# Editing a minibinder against a winged helix-turn-helix protein

The target is a winged helix-turn-helix domain-containing protein from Enterobacteriaceae.

Target sequence: MSTISTDLIARIYAASELPLSNDELYREVQRETGMSDAELHELKEFGSDKTRTSGVKHKVRWFQHTLRQAGVIERVPEKRGVWRYS

Starting binder sequence: DPPIITIFPLGGGKLLVRVIEKNGKVYEIPVDYRKMSPEDIQIKVMATLRGTSDSDQDDVFDAVLAVIKQQ

The predicted pose of the binder on its target:
Amino acid sequence: MSTISTDLIARIYAASELPLSNDELYREVQRETGMSDAELHELKEFGSDKTRTSGVKHKVRWFQHTLRQAGVIERVPEKRGVWRYS
Amino acid sequence: DPPIITIFPLGGGKLLVRVIEKNGKVYEIPVDYRKMSPEDIQIKVMATLRGTSDSDQDDVFDAVLAVIKQQ
């Protein structure tokens, strides 16, 4: 099983012929790692206030954010939540 | 389709983030950016807005970071 990393996210965008929504990105992460839907949606607790969200989706979104800041991916004009390799 | 996002600077590094979804549901997210990393803030946004679209969560996170830069 491949690890989720900034490099994996960058490679997914670089290999894509089309811009990807966040849902499409998660699907590509699942394809690359062999992760099940149950694993993708598993809720984890964070912080002292016991905030719950998907640990996997958060990790993917954080790496996506890092790539956005570095200019590796860019927002598609007029499409919310859709990104492409720069 | 996008939510209405209002961010209230409260002083002392504290923000109150209000999100109104198109279905009328209102979420409020307290943020203390002096104590929270950007990753911590993203986690809180995603968790508080659980059940909303990922695009709405992205918009909220981006808005919060933009306001922090203005402080």

Every structure and effect described here comes from computational prediction, not measurement.

## 1. p.Asp54Glu

Where does the p.Asp54Glu design stand relative to the starting binder? Ahead in predicted binding, so it becomes the reference, the best design so far and the base for further edits.

In the binder's second helix, Glu54 keeps aspartate's salt bridge to target Arg61 and hydrogen bond to target Tyr26. Its extra reach probably allows the new hydrogen bond to target Asn22.

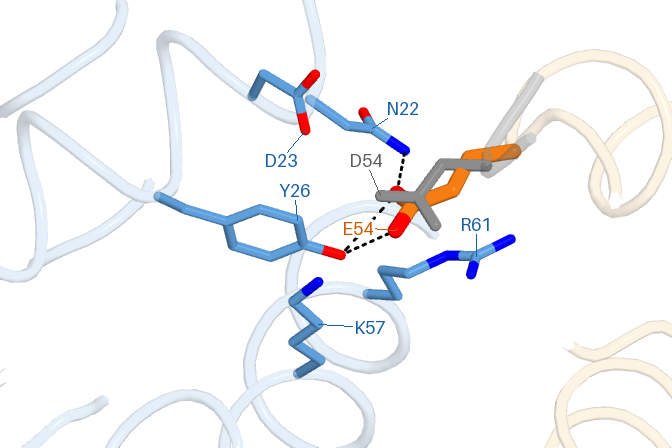
The p.Asp54Glu edit, with the old side chain gray, the new one orange, and target residues including Asn22, Tyr26 and Arg61 blue. Each close-up shows one of several predicted models, with close polar atoms joined by dashes; the text follows the consensus of the predictions, so the two can differ.

## 2. p.Ile43Thr

Does p.Ile43Thr affect binding? It seems to: predicted binding weakens sharply.

In the binder's first helix, Ile43 rests against target Phe46 and His58. Threonine keeps both contacts, touches target Thr51 and hydrogen-bonds to His58, while binder Glu39 loses its bond to that histidine. A nonpolar side chain may better suit this aromatic patch.

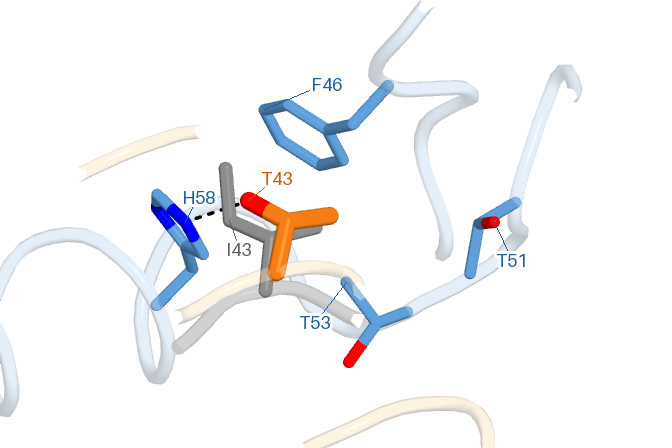
The p.Ile43Thr edit beside target Phe46, Thr51 and His58.

## 3. p.Pro2Ile, p.Glu39Asn and p.Phe61Leu

Keep or toss p.Pro2Ile, p.Glu39Asn and p.Phe61Leu? Toss; predicted binding is far worse.

Binder Ile2, in a loop, settles against target Arg80, and binder Leu61 still meets target His65. Binder Asn39 keeps the hydrogen bond to target His58 but stops packing against it. Losing glutamate's length and charge may hurt, though no edit is isolated.

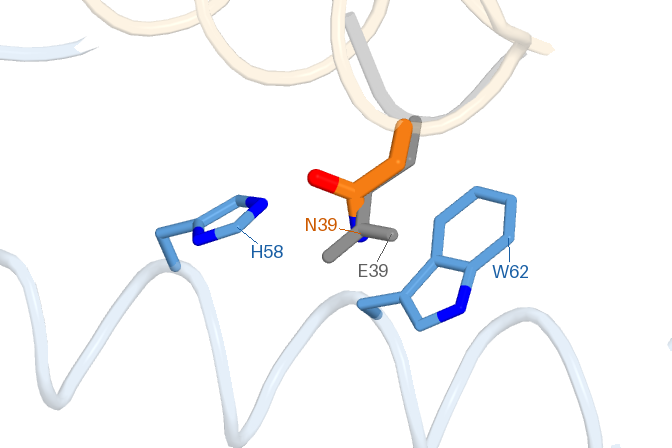
The p.Glu39Asn edit beside target His58 and Trp62.

## 4. p.Pro2Val and p.Asp56Ser

What happens to binding with p.Pro2Val and p.Asp56Ser? It is predicted to go down.

Binder Val2 leans on target Arg80, which proline only grazed. Binder Ser56 trades a salt bridge with that arginine for a hydrogen bond, and binder Ser55 loses its backbone bond to it. The added packing probably cannot replace these polar contacts.

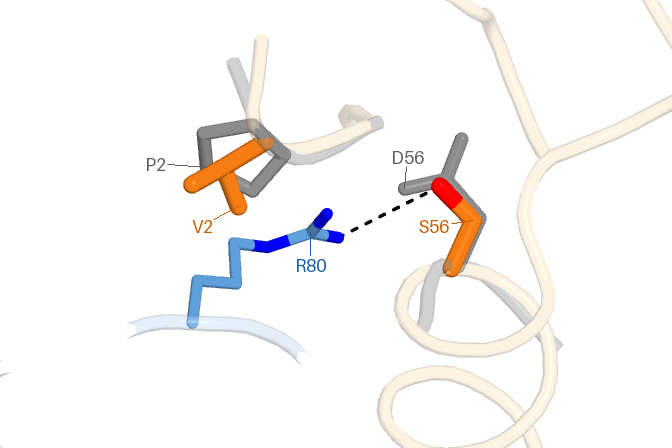
The p.Asp56Ser and p.Pro2Val edits beside target Arg80.

## 5. p.Met46Gln and p.Arg50Glu

Is binding increased, decreased or unchanged by p.Met46Gln and p.Arg50Glu? Increased, by prediction, and both edits carry forward.

Binder Met46 lies against target Lys57, His58 and Arg61; glutamine keeps the Arg61 contact and hydrogen-bonds to His58. Binder loop position 50 only skims the target before and after, but a negative charge may suit this basic surface. Either edit could be responsible.

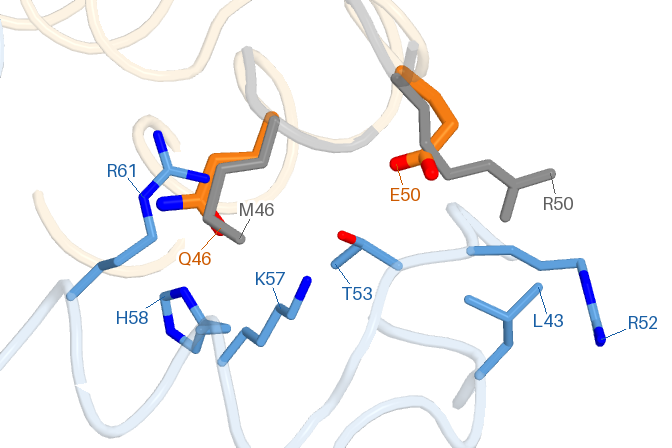
The p.Met46Gln and p.Arg50Glu edits with target Thr53, Lys57, His58 and Arg61.

## 6. p.Glu39Leu, p.Glu54Lys and p.Leu65Phe

Will p.Glu39Leu, p.Glu54Lys and p.Leu65Phe let the binder engage more strongly? No, far less strongly, according to the prediction.

This design cannot be placed reliably on the target, so its contacts are unknown. In the reference, binder Glu39 bonds to target His58, binder Glu54 pairs with target Arg61, and binder Leu65 grazes target His65. Lysine could repel that arginine, but the edits cannot be separated.

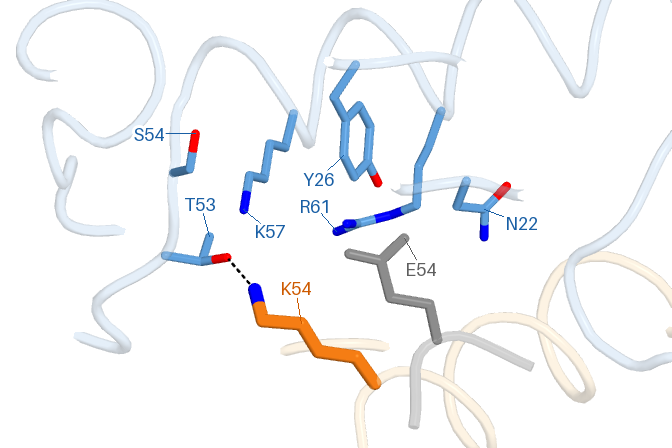
The p.Glu54Lys edit with target Asn22, Tyr26 and Arg61.

## 7. p.Glu39Tyr and p.Phe61Trp

Where does the design with p.Glu39Tyr and p.Phe61Trp stand? Far behind the reference in predicted binding.

Binder Tyr39 still touches target His58 and Trp62 but loses the hydrogen bond to His58, while binder Trp61 stays on target His65. Despite gains elsewhere, binder Gln46 and Gln57 lose contacts with target Arg61, suggesting that the larger rings disturb the fit.

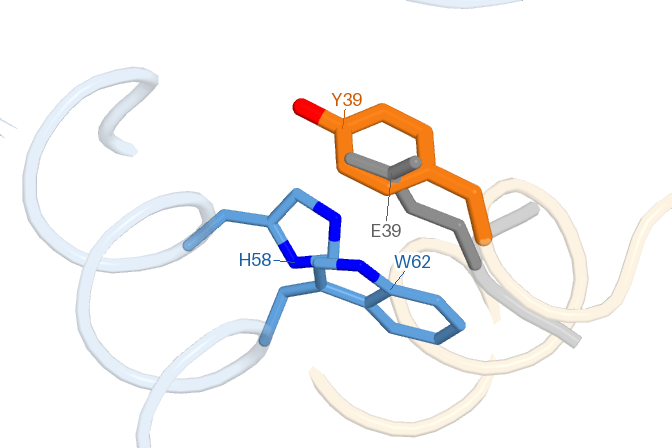
The p.Glu39Tyr edit beside target His58 and Trp62.

## 8. p.Asp58Ser and p.Phe61Leu

Do p.Asp58Ser and p.Phe61Leu affect binding? They seem to: modelled binding weakens.

In the binder's second helix, Ser58 gives up aspartate's salt bridge to target Arg61, and binder Leu61 meets target His65 without an aromatic ring. Either loss could matter.

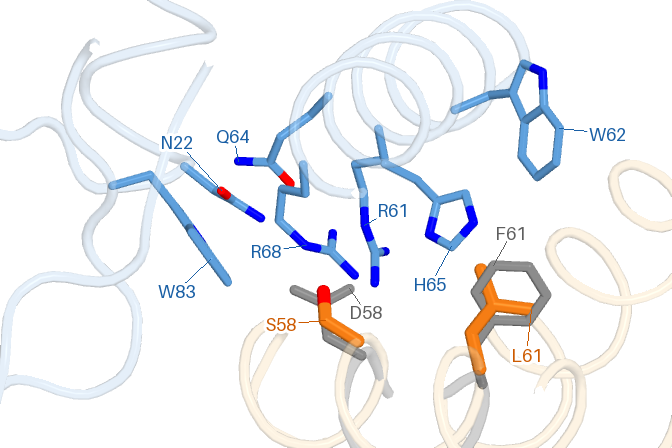
The p.Asp58Ser and p.Phe61Leu edits with target Arg61, Gln64, His65 and Arg68.

## 9. p.Ala47Asn, p.Phe61Gln and p.Asp62Glu

Keep or toss p.Ala47Asn, p.Phe61Gln and p.Asp62Glu? Toss; predicted binding worsens greatly.

Binder Asn47 keeps contact with target Thr51 but loses Thr53. Binder Gln61 still touches target His65, and binder Glu62 bridges to target Arg75 as well as Arg68. These contacts do not explain so large a drop.

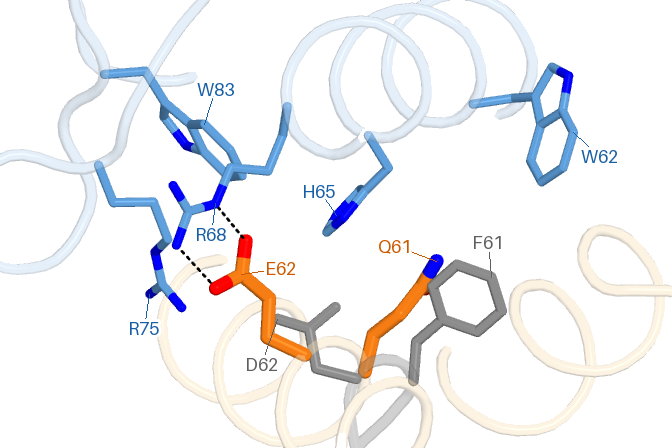
The p.Asp62Glu and p.Phe61Gln edits with target His65, Arg68 and Arg75.

## 10. p.Glu39Asp and p.Asp59Asn

What happens to binding with p.Glu39Asp and p.Asp59Asn? It is expected to fall steeply.

The shorter binder Asp39 still bonds to target His58 but no longer packs against it or target Trp62. Neutral binder Asn59 forfeits salt bridges to target Arg75 and Arg80. Lost reach and lost charge may both contribute.

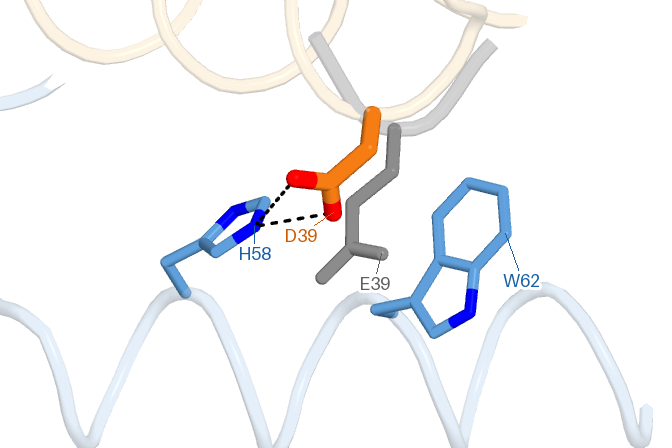
The p.Glu39Asp edit beside target His58 and Trp62.

## 11. p.Ile43Gln, p.Asp56Tyr and p.Asp59Glu

Is binding increased, decreased or unchanged by p.Ile43Gln, p.Asp56Tyr and p.Asp59Glu? Decreased, in the prediction.

Binder Gln43 puts a polar side chain against target Phe46. Binder Tyr56 swaps a salt bridge with target Arg80 for packing, and binder Glu59 still pairs with Arg80 but releases target Arg75. Any of these could be costly.

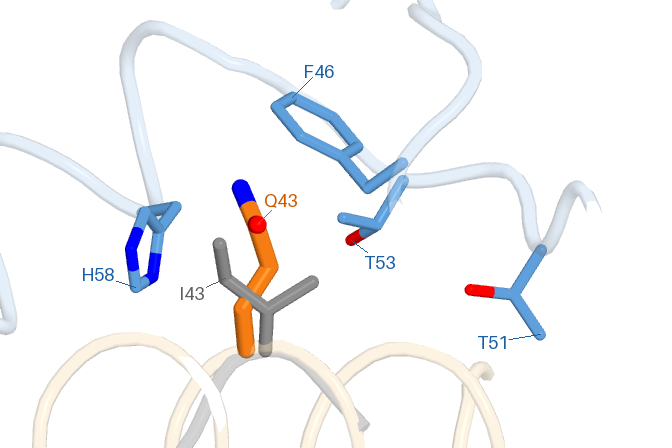
The p.Ile43Gln edit beside target Phe46, Thr53 and His58.

## 12. p.Lys69Arg

Will p.Lys69Arg let the binder engage more strongly? No, about as strongly by prediction, so lysine stays.

Position 69 lies late in the binder's second helix, where neither side chain holds a lasting target contact, which probably explains the indifference.

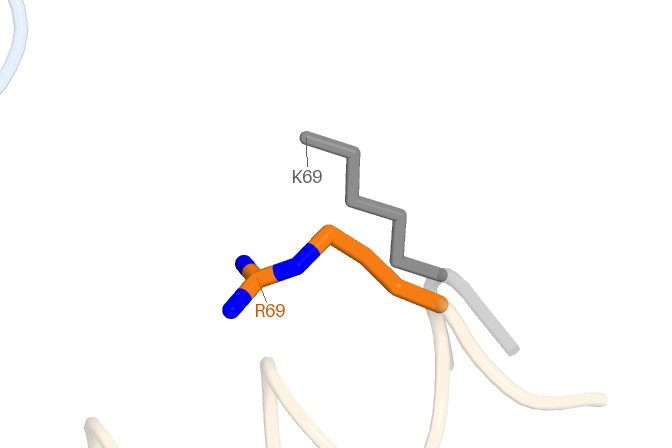
The p.Lys69Arg edit, with no target residue near enough to draw.

## 13. p.Pro2Asn, p.Asp40Glu and p.Asp58Glu

Where does the design with p.Pro2Asn, p.Asp40Glu and p.Asp58Glu stand? Ahead of the reference in predicted binding, and it becomes the new one.

Binder Asn2 lies against target Arg80 and hydrogen-bonds to it, as proline's side chain cannot. Binder position 40 still has no stable contact. Binder Glu58 exchanges the salt bridge with target Arg61 for a hydrogen bond to target Asn22, and binder Asp59 loses its bridge to target Arg75. The new bonds may outweigh those losses, but no single edit can be credited.

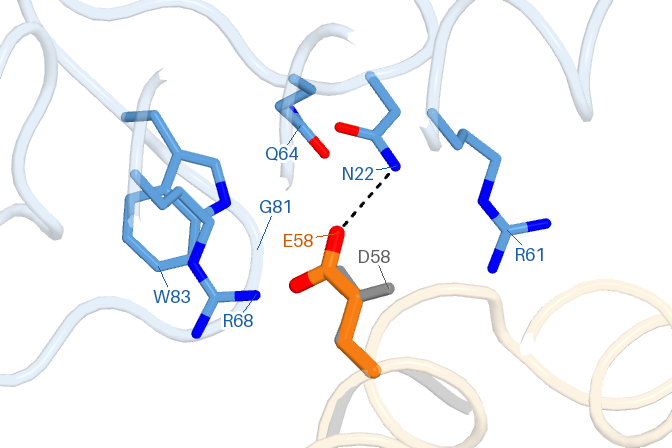
The p.Asp58Glu edit with target Asn22, Arg61 and Trp83.

## 14. p.Gln57Ala

Does p.Gln57Ala affect binding? It seems to: computed binding weakens.

From the second helix, binder Gln57 hydrogen-bonds to target Arg61. Alanine's methyl group cannot, and new packing elsewhere apparently fails to compensate.

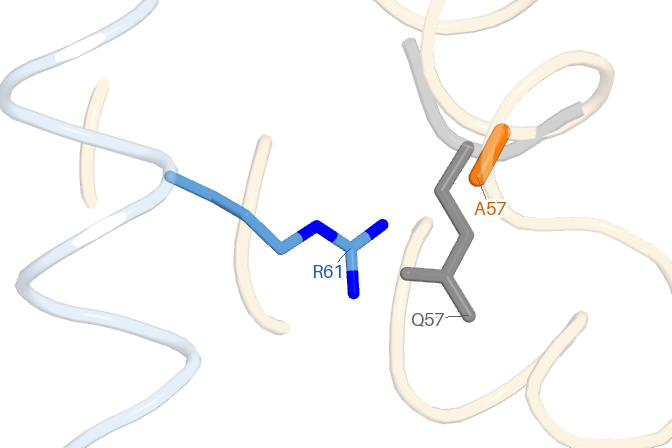
The p.Gln57Ala edit beside target Arg61.

## 15. p.Glu54Leu

Keep or toss p.Glu54Leu? Toss; predicted binding is much worse.

Binder Glu54 ties together target Asn22, Tyr26 and Arg61, whereas leucine holds none of them. Neighboring contacts rearrange, bringing binder Asp56 near the like-charged target Asp23. This site appears to need a carboxylate.

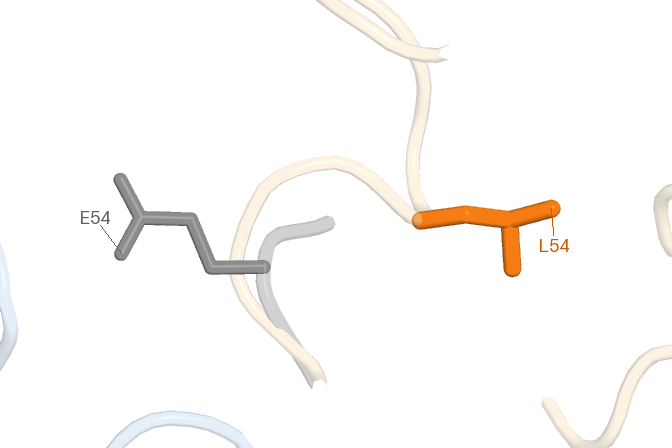
The p.Glu54Leu edit, with the old binder laid onto the new pose and no target residue near enough to draw.

## 16. p.Pro38Glu, p.Ile43Val and p.Ser55Ala

What happens to binding with p.Pro38Glu, p.Ile43Val and p.Ser55Ala? It is predicted to go up, and all three join the reference.

Binder Glu38 keeps proline's contact with target Trp62 and adds a hydrogen bond to target His65. Binder Val43 stays nonpolar against target Phe46 and His58 and also meets Thr51, while binder Ala55 preserves the backbone bond to target Arg80. Binder Glu39 gains a salt bridge to target Lys59, though binder Gln46 and Glu50 lose hydrogen bonds. Together, the edits may seat the first helix better.

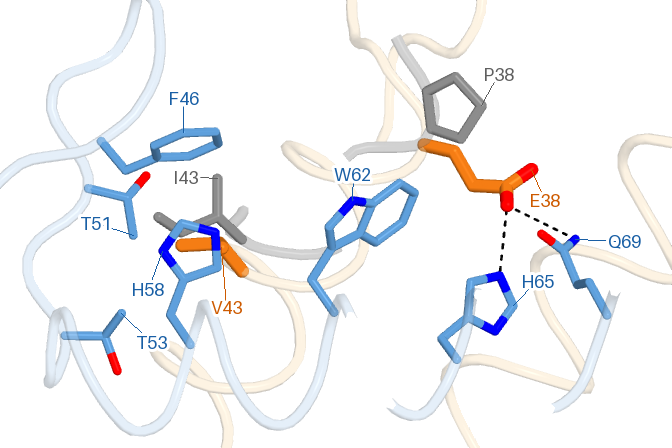
The p.Ile43Val and p.Pro38Glu edits with target Phe46, His58, Trp62 and His65.

## 17. p.Ala55Tyr

Is binding increased, decreased or unchanged by p.Ala55Tyr? Decreased, as modelled.

Binder Tyr55 touches target Arg80 and Gly81 but loses the backbone bond to Arg80 that serine and alanine both allow. Binder Asn2 and Glu58 also lose packing against target Arg80 and Trp83, respectively, so the ring probably crowds this corner.

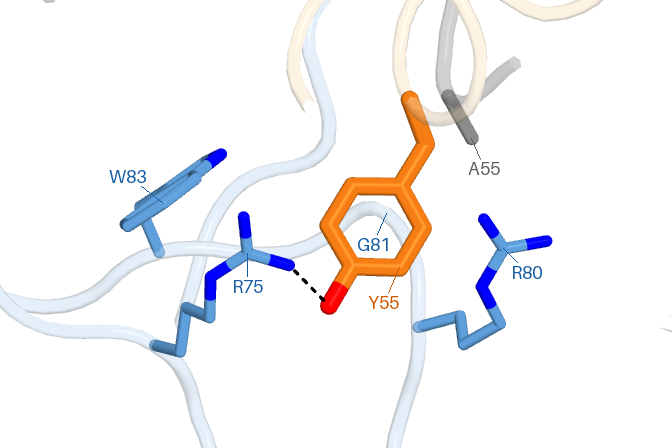
The p.Ala55Tyr edit beside target Arg80, Gly81 and Trp83.

## 18. p.Glu40Gly

Will p.Glu40Gly let the binder engage more strongly? No, predicted binding is about the same, so glutamate stays.

In the reference, binder Glu40 now touches target Phe46 and Gly47 and bonds to the backbone of target Ser48. Glycine loses these contacts, but gains elsewhere, including a salt bridge from binder Lys44 to target Asp49, may compensate.

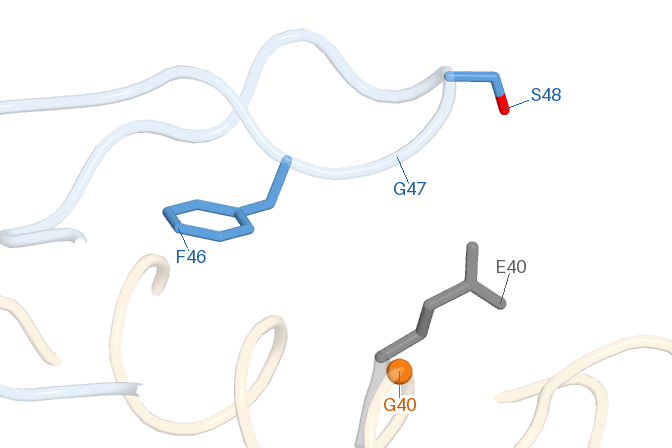
The p.Glu40Gly edit beside target Phe46, Gly47 and Ser48.

## What does this target want from a binder?

Design 16 is the best overall, with predicted binding far better than the start. It carries p.Pro2Asn, p.Pro38Glu, p.Asp40Glu, p.Ile43Val, p.Met46Gln, p.Arg50Glu, p.Asp54Glu, p.Ser55Ala and p.Asp58Glu.

Final binder sequence: DNPIITIFPLGGGKLLVRVIEKNGKVYEIPVDYRKMSEEEIQVKVQATLEGTSEADQEDVFDAVLAVIKQQ

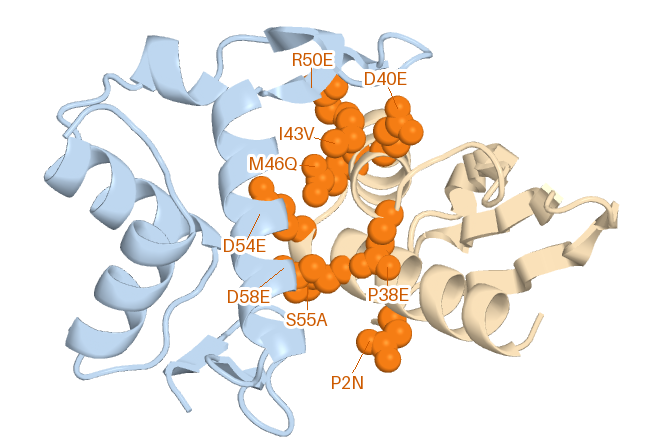
The final complex, with the target pale blue, the binder pale orange, and side chains that differ from the start as orange spheres.

The predictions favor an acidic second helix facing the target's arginines. Single edits give the clearest guidance on the binder: glutamate at 54 to reach target Asn22, Tyr26 and Arg61, glutamine at 57 to bond with Arg61, a small residue at 55 beside target Arg80, and, in the first helix, a nonpolar side chain at 43 against target Phe46.

Combined edits suggest, less firmly, keeping binder Glu39 against target His58 and Trp62, binder Phe61 against target His65, and binder Asp56 and Asp59 paired with target Arg80. They also favor hydrogen-bonding side chains at binder positions 2, 38, 46 and 58, while positions 40 and 69 tolerate the changes tried. The predictions argue against removing the acid at 54, adding bulk at 55, trimming 57 to alanine or making 43 polar.